A tryptophan on one helix is the landmark of this site, with leucines and an isoleucine beside it and charged residues farther out. It belongs to a DUF2489 domain-containing protein from Paraburkholderia saeva, and our binder was a nanobody, numbered here sequentially along its chain. Every structure and outcome was computed, with predictions standing in for any assay.

The target: MSEEIAVPEGIKNKALWRKHCRKIHARAKDLVEGRLGIIEAARVICLLAIWTRVENEPVFQVFGAIDRETCYLPVGAVRAHWTPEALTREDVVIHASEIRWRNQAIAAAATLVEQYKWAGR

The starting nanobody: QVQLVESGGGLVQAGGSLRLSCAASGYTSSIYLVGWFRQAPGKEREGVAAMNKGGSTTLYADSVKGRFTISRDKGKNTVYLQMDSLKPEDTATYYCAAYVTGRTIRGSLQWGQGTQVTVSS

Co-folded model of the target and the binder:
Amino acid sequence: MSEEIAVPEGIKNKALWRKHCRKIHARAKDLVEGRLGIIEAARVICLLAIWTRVENEPVFQVFGAIDRETCYLPVGAVRAHWTPEALTREDVVIHASEIRWRNQAIAAAATLVEQYKWAGR
Amino acid sequence: QVQLVESGGGLVQAGGSLRLSCAASGYTSSIYLVGWFRQAPGKEREGVAAMNKGGSTTLYADSVKGRFTISRDKGKNTVYLQMDSLKPEDTATYYCAAYVTGRTIRGSLQWGQGTQVTVSS
């Protein structure tokens, strides 16, 4: 049974903080359930981690490592700005990165789903 | 070290627009995430917009979504916040922030000195 995590030091608007925690839970769930890709999930979860002051916690650092490795890869809507030839080359790198990180990303996301279950109600 | 300097603030009537700039200098290759925060009198500092290093993923506060756009200049170490359809509620000091890491995944937030935005009714 997941309980609300402690509000970080210096956070005074607890309602806004809980809203951001709800987004963390939703994005982690989207990744676990296959609605969101590993690289895209890492990008958005890292940003939310900054806003909730958990960016240096180990589970969030998994997504940080993924984002550092993949931050320039053309994933998502930005692909429309790339030539088909470039996408063909980059897709090799994208697929390799997703395979390498899959188990760690899913495990980290599953941990977040449980840790933030209180926010998802 | 990284230094951040904001500019572009000022007084504007409701419905108007402003563009904030954040010039980064120093060891800017260490910047992984960049964003804008704001603090109104008597309130805590809150996240407004954030962007990953590659520029492909953004996060916006719900209160500014659709009105504000974060972007960066590839040729300069400059991050922008385009603020359209401004409301009196947007009145605040706006701060540029960068999440900076060294050789490890652990990092810290670095802050600019802030620029004042005042929106009159």
């Amino acid at each position: 049974m997941s309980e609300e995590i402690a509000v970080p030091e210096g956070i005074k608007n607890k309602a806004l903080w809980r809203k951001h925690c709800r987004k963390i839970h939703a994005r982690a769930k989207d990744l676990v359930e296959g609605r969101l890709g590993i690289i895209e999930a890492a990008r958005v979860i890292c940003l939310l981690a900054i806003w909730t002051r958990v960016e240096n916690e180990p589970v969030f650092q998994v997504f940080g490592a993924i984002d550092r490795e993949t931050c320039y890869l053309p994933v998502g809507a930005v692909r429309a700005h790339w030539t088909p030839e470039a996408l063909t080359r980059e897709d090799v790198v994208i697929h390799a990165s997703e395979i390498r990180w899959r188990n760690q990303a899913i495990a980290a996301a599953a941990t977040l789903v449980e840790q933030y279950k209180w926010a998802g109600r | 070290q990284v230094q951040l300097v904001e500019s572009g603030g000022g007084l504007v009537q409701a419905g108007g627009s402003l563009r904030l700039s954040c010039a980064a200098s120093g060891y800017t290759s260490s910047i992984y995430l960049v964003g804008w925060f704001r603090q109104a009198p008597g309130k805590e500092r809150e996240g407004v917009a954030a962007m990953n290093k590659g520029g492909s993923t953004t996060l916006y506060a719900d209160s500014v979504k659709g009105r504000f756009t974060i972007s960066r200049d590839k040729g300069k170490n400059t991050v922008y916040l385009q603020m359209d359809s401004l409301k009196p509620e947007d009145t605040a000091t706006y701060y540029c922030a960068a999440y900076v890491t060294g050789r490890t995944i652990r990092g810290s937030l670095q802050w600019g000195q802030g620029t004042q935005v005042t929106v009159s009714s």

At the start, the binder's Phe37, Ala50 and Leu59 lay against that tryptophan, the target's Trp51. Each design was compared with the baseline, the best sequence so far.

## Design 1: I105H/G107S

We begin in the binder's CDR3 loop, where Ile105 touched the target's Gln61 and Ala65, and the Gly107 backbone hydrogen-bonded to its Asn56. I105H/G107S was expected to weaken the complex greatly. No reliable pose emerged. A more polar ring or the loss of glycine's flexibility might explain this, but the changes were not separated.

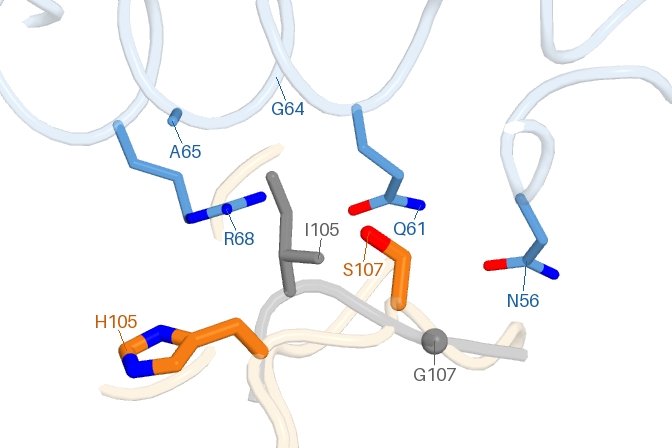
I105H/G107S, with old side chains in gray, new ones in orange, and target residues including Asn56, Gln61 and Ala65 in blue. The close-ups each come from a single predicted structure, whose polar contacts are dashed; a bond that most other predictions lack is treated as absent in the text.

## Design 2: L33K/R106F

Leu33, in CDR1, rested on the target's Cys46, Leu47 and Ile50, while Arg106, in CDR3, only grazed its Asn56 and Gln61. With L33K/R106F, the predicted outcome was an improvement, and this became the baseline.

Lys33 kept leucine's neighbors and added a salt bridge to the target's Asp67. Phe106 settled against the target's Cys46, Ile50, Glu55, Phe60, Gln61 and Gly64, although hydrogen bonds to Asn56 were lost. An aromatic ring plausibly suited that partly hydrophobic patch, but neither change can take the credit alone.

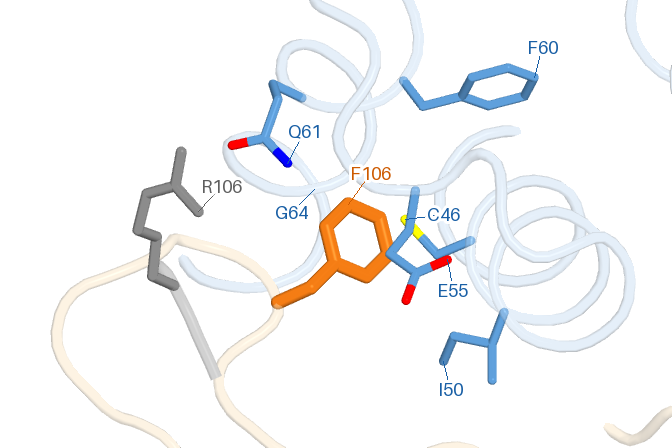
R106F near the target's Cys46, Ile50 and Phe60, with the old binder laid onto the new pose.

## Design 3: K53A

K53A shortened a CDR2 lysine that had no steady target contact in this baseline. Predicted binding deteriorated sharply. Ala53 touched the target's Cys71 and Tyr72, while CDR3 lost contacts with its Ala65 and Arg68. The local contacts did not explain so large a loss.

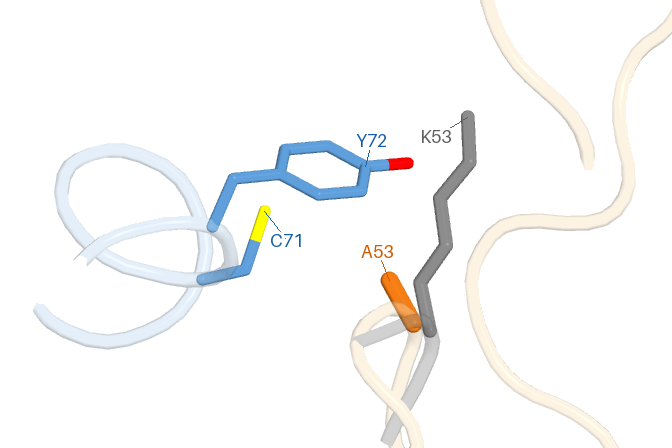
K53A beside the target's Cys71 and Tyr72.

## Design 4: I105L

Back in CDR3, Ile105 lay against the target's Gln61, Gly64 and Ala65, with a backbone hydrogen bond to Arg68. I105L yielded a binder predicted to grip less firmly. Leucine kept the same neighbors but lost the hydrogen bond. Isoleucine branches closer to the backbone, which may have helped shape the loop.

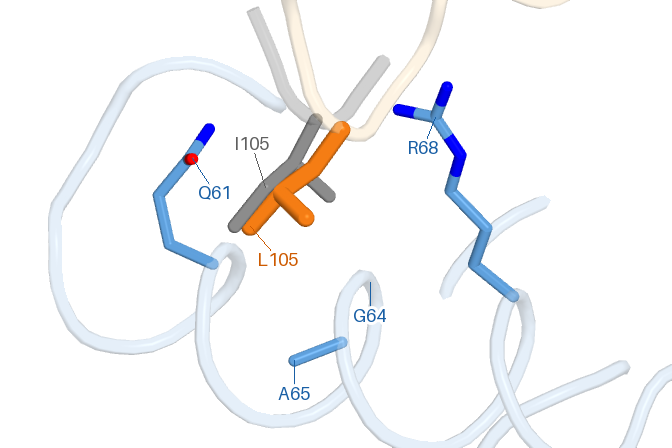
I105L with the target's Gln61, Gly64, Ala65 and Arg68.

## Design 5: S56R/T104S

Ser56, in CDR2, hydrogen-bonded to the target's Arg43 and touched its Val78, while the Thr104 backbone in CDR3 bonded to its Arg68. Predicted binding by S56R/T104S trailed the baseline badly, and the model could not place the binder with confidence. A long, positive side chain beside Arg43 was a plausible culprit, though this pair alone could not establish that.

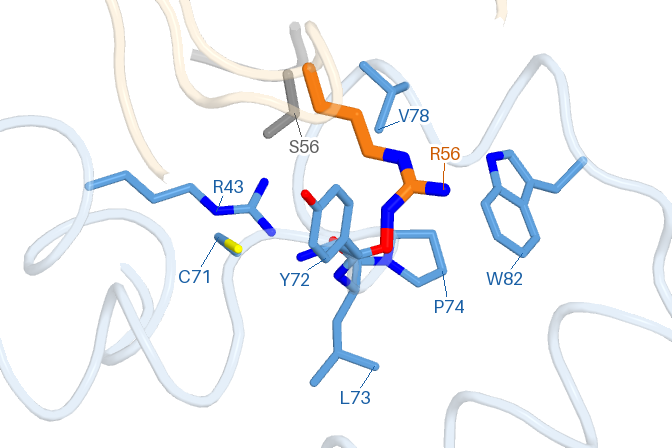
S56R near the target's Arg43, Tyr72 and Val78.

## Design 6: A50F

The binder's Ala50, in CDR2, sat against the target's Trp51. A50F was expected to weaken the complex severely, and it left no dependable pose. Aromatic rings can stack well, but where a methyl group already reached the tryptophan, there was probably no room for one.

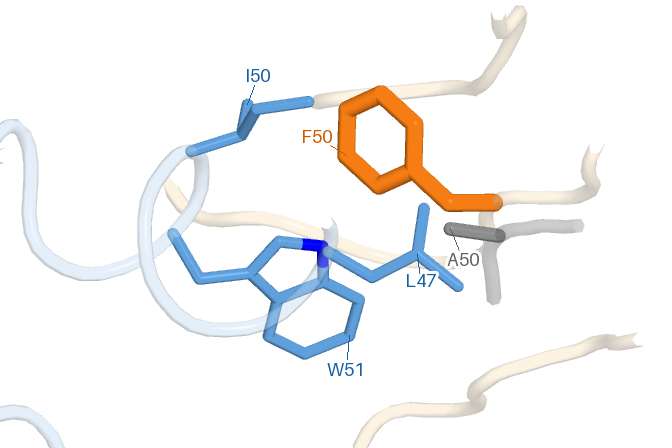
A50F with the target's Leu47, Ile50 and Trp51.

## Design 7: Y99G

Tyr99, in CDR3, leaned on the target's Ile50 and hydrogen-bonded to its Glu55. For Y99G, the computed outcome was a steep decline, with the pose uncertain. Glycine removed both the ring and the hydroxyl, which had apparently suited this border between hydrophobic and polar surface, and it may also have loosened the loop.

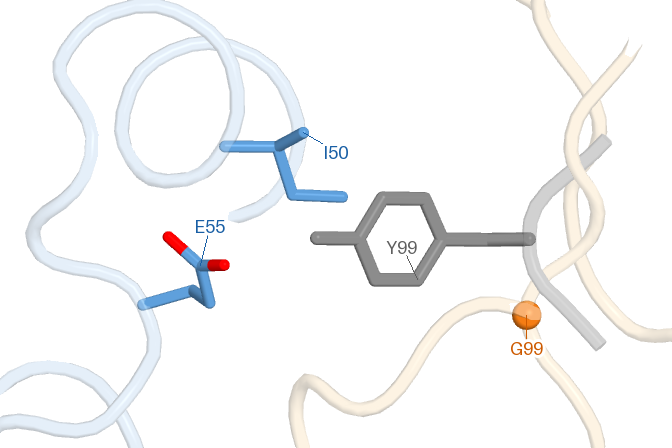
Y99G beside the target's Ile50 and Glu55.

## Design 8: T57N/F106V

Thr57, in CDR2, touched the target's Arg43 and Val44, and Phe106 covered the patch around its Ile50 and Phe60. With T57N/F106V, predicted binding deteriorated heavily, and no convincing pose remained. Valine has less reach than phenylalanine, and asparagine lacks threonine's methyl group, so either could have cost hydrophobic contact.

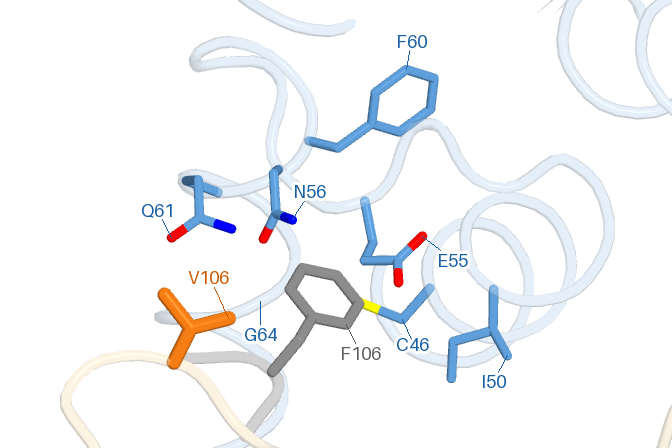
F106V near the target's Cys46, Ile50 and Phe60, with the variant laid onto the earlier design's pose.

## Design 9: T104S

Next came T104S alone, at the residue whose backbone bonded to the target's Arg68. It yielded a binder predicted to grip about as firmly, and the baseline stayed. Serine kept the bond, as a backbone interaction would allow. That pointed to S56R as the likely cause of the loss in design 5.

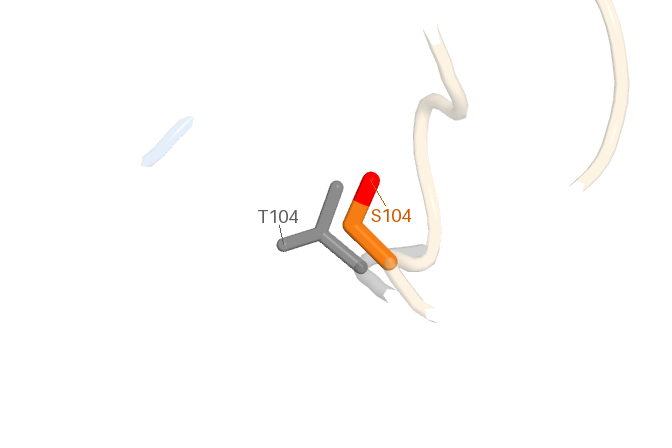
T104S, with no target residue close enough to be drawn.

## Design 10: K33S

Lys33 lay along the target's Cys46, Leu47 and Ile50 and formed a salt bridge with its Asp67. Predicted binding by the K33S variant surpassed the baseline, which it replaced.

Serine only brushed Leu47 and Ile50, and the salt bridge was gone. CDR3 lost contacts with the target's Arg68 and Gly64, but Tyr99 regained its hydrogen bond to the target's Asn56, which Phe106 now touched too. Perhaps the smaller side chain let CDR3 settle better. A salt bridge need not repay the cost of fitting a long, charged residue into an interface.

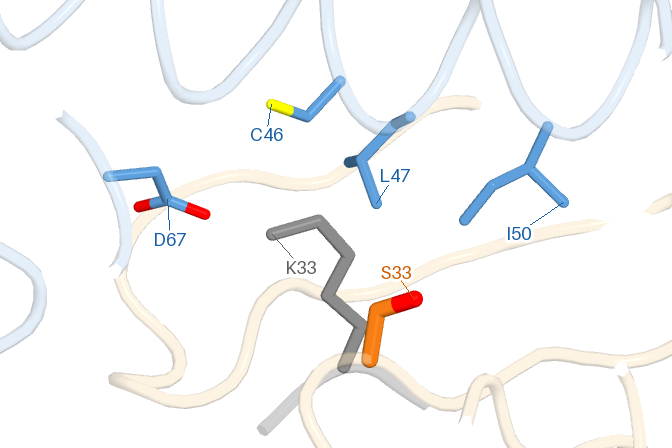
K33S with the target's Cys46, Leu47, Ile50 and Asp67.

## Design 11: Y32P

Next door in CDR1, Tyr32 rested against the target's Arg68. Y32P was expected to weaken the complex greatly, and it gave no trustworthy pose. Proline removed an aromatic face well suited to arginine and also constrained the backbone, and either could have mattered.

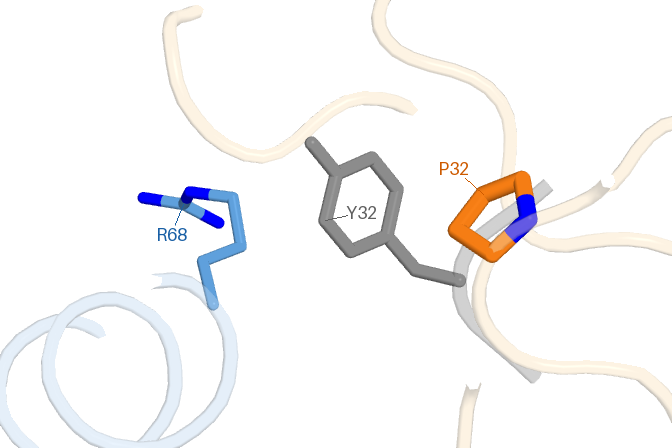
Y32P beside the target's Arg68.

## Design 12: K53A

In this baseline, Lys53 did touch the target's Cys71 and Tyr72. The predicted outcome of K53A here was a large decline. Ala53 still reached Cys71, and its backbone bonded to the target's Asp67, but the Tyr72 contact disappeared. So did the binder's Asp62 salt bridge to the target's Lys23 and the Tyr99 bond to its Asn56, suggesting that the whole binder had shifted.

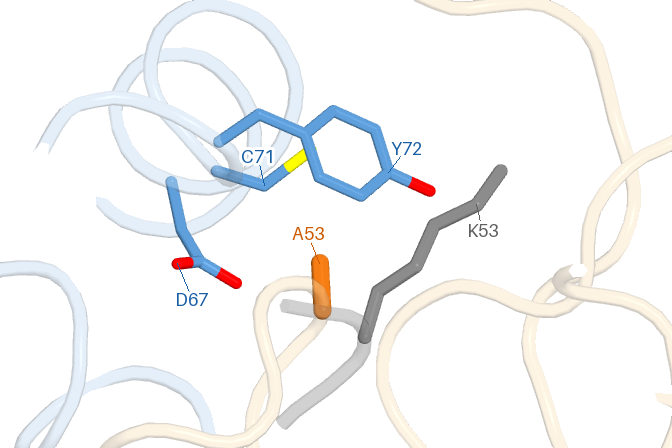
K53A with the target's Asp67, Cys71 and Tyr72.

## Design 13: T58I

Thr58, in CDR2, made only glancing contact with the target's Leu47. With T58I, predicted binding was essentially unchanged, and the baseline stayed. Isoleucine made no closer contact, so its extra hydrophobic surface probably went unused.

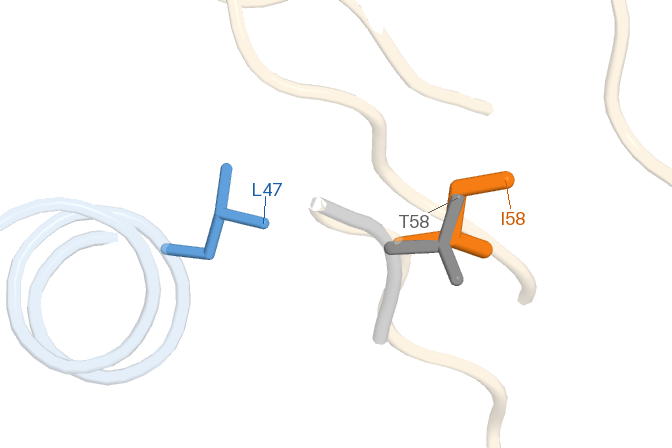
T58I near the target's Leu47.

## Design 14: K53A/S108D

Lys53 lay against the target's Cys71 and Tyr72, whereas Ser108, in CDR3, had no consistent partner. K53A/S108D yielded a binder predicted to grip far less firmly, with no credible pose. K53A had caused a large loss by itself, so this told us little about the aspartate.

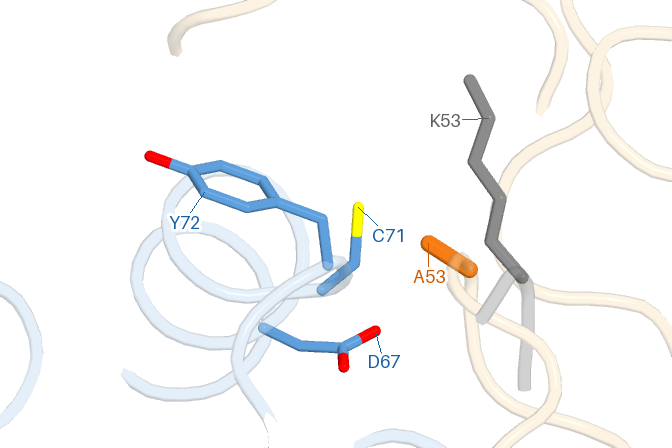
K53A, from the paired change, near the target's Asp67, Cys71 and Tyr72.

## Design 15: G54N

Gly54, in CDR2, just skimmed the target's Cys71 and Tyr72. Predicted binding by the G54N variant exceeded that of the baseline, and we carried it forward.

Asn54 lay against Cys71 and hydrogen-bonded to the target backbone at Cys71 and Leu73. The binder's Lys53 gained a hydrogen bond to Tyr72 and its Asn52 reached Arg43, though Phe106 lost touch with Gln61. Loops often leave backbone groups free, and the short amide appeared well placed to use them.

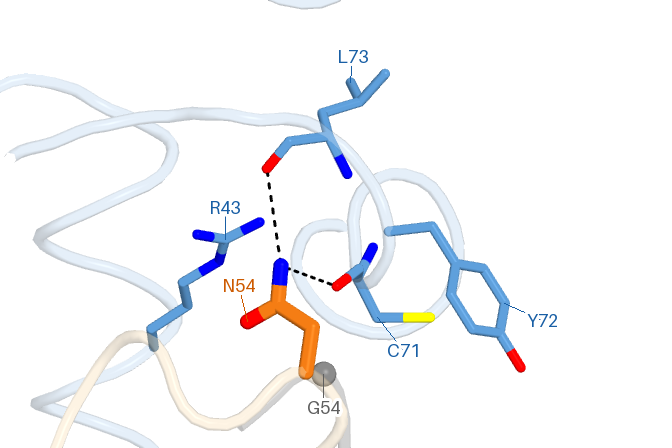
G54N with the target's Arg43, Cys71, Tyr72 and Leu73.

## Design 16: K53A

Lys53 now touched the target's Cys71 and Tyr72 and hydrogen-bonded to the latter. K53A was expected to weaken this complex substantially. Ala53 kept Cys71 and made a backbone bond to the target's Asp67, but the binder's Asn54 lost its bond to Leu73, and its Asp62 lost the bridge to Lys23. Since alanine also hurt when lysine had no steady contact, lysine may have helped position the binder, beyond any single bond.

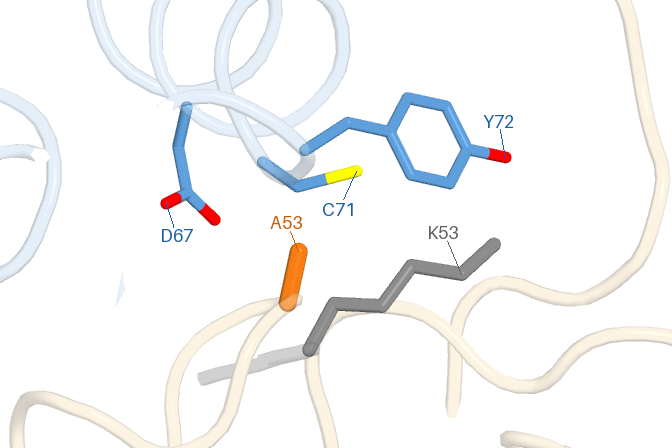
K53A near the target's Asp67, Cys71 and Tyr72.

## What this target wants

The best was design 15, carrying L33S/G54N/R106F relative to the start. Its predicted binding was far better, and its interface was modelled with confidence.

Its sequence: QVQLVESGGGLVQAGGSLRLSCAASGYTSSIYSVGWFRQAPGKEREGVAAMNKNGSTTLYADSVKGRFTISRDKGKNTVYLQMDSLKPEDTATYYCAAYVTGRTIFGSLQWGQGTQVTVSS

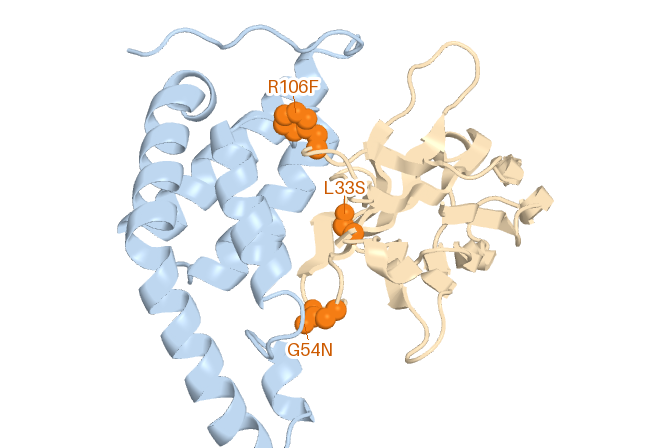
The final complex, with the target in pale blue, the binder in pale orange, and side chains that differ from the start as orange spheres.

The predictions favored a close hydrophobic fit at the center, with the binder's Phe37, Leu59 and small Ala50 against the target's Trp51, and Tyr99 and Leu109 against its Ile50. Around this, they favored Tyr32 against the target's Arg68, Tyr99 bonding to Asn56, a small Ser56 bonding to Arg43, and Lys53 with Asn54 along the Cys71 to Leu73 loop. The framework's Glu44 bonded to the target backbone at Lys12 and Asn13, and its Asp62 paired with Lys19 and Lys23, though neither was varied.

Serine was preferred to lysine at binder position 33, and isoleucine to leucine at 105. Phe106 was retained but never tested alone, and its only steady partner by the end was the target's Asn56. The changes at 58 and 104 made little difference. The predictions argued against bulk at 50, proline at 32, glycine at 99, alanine at 53 and, probably, arginine at 56.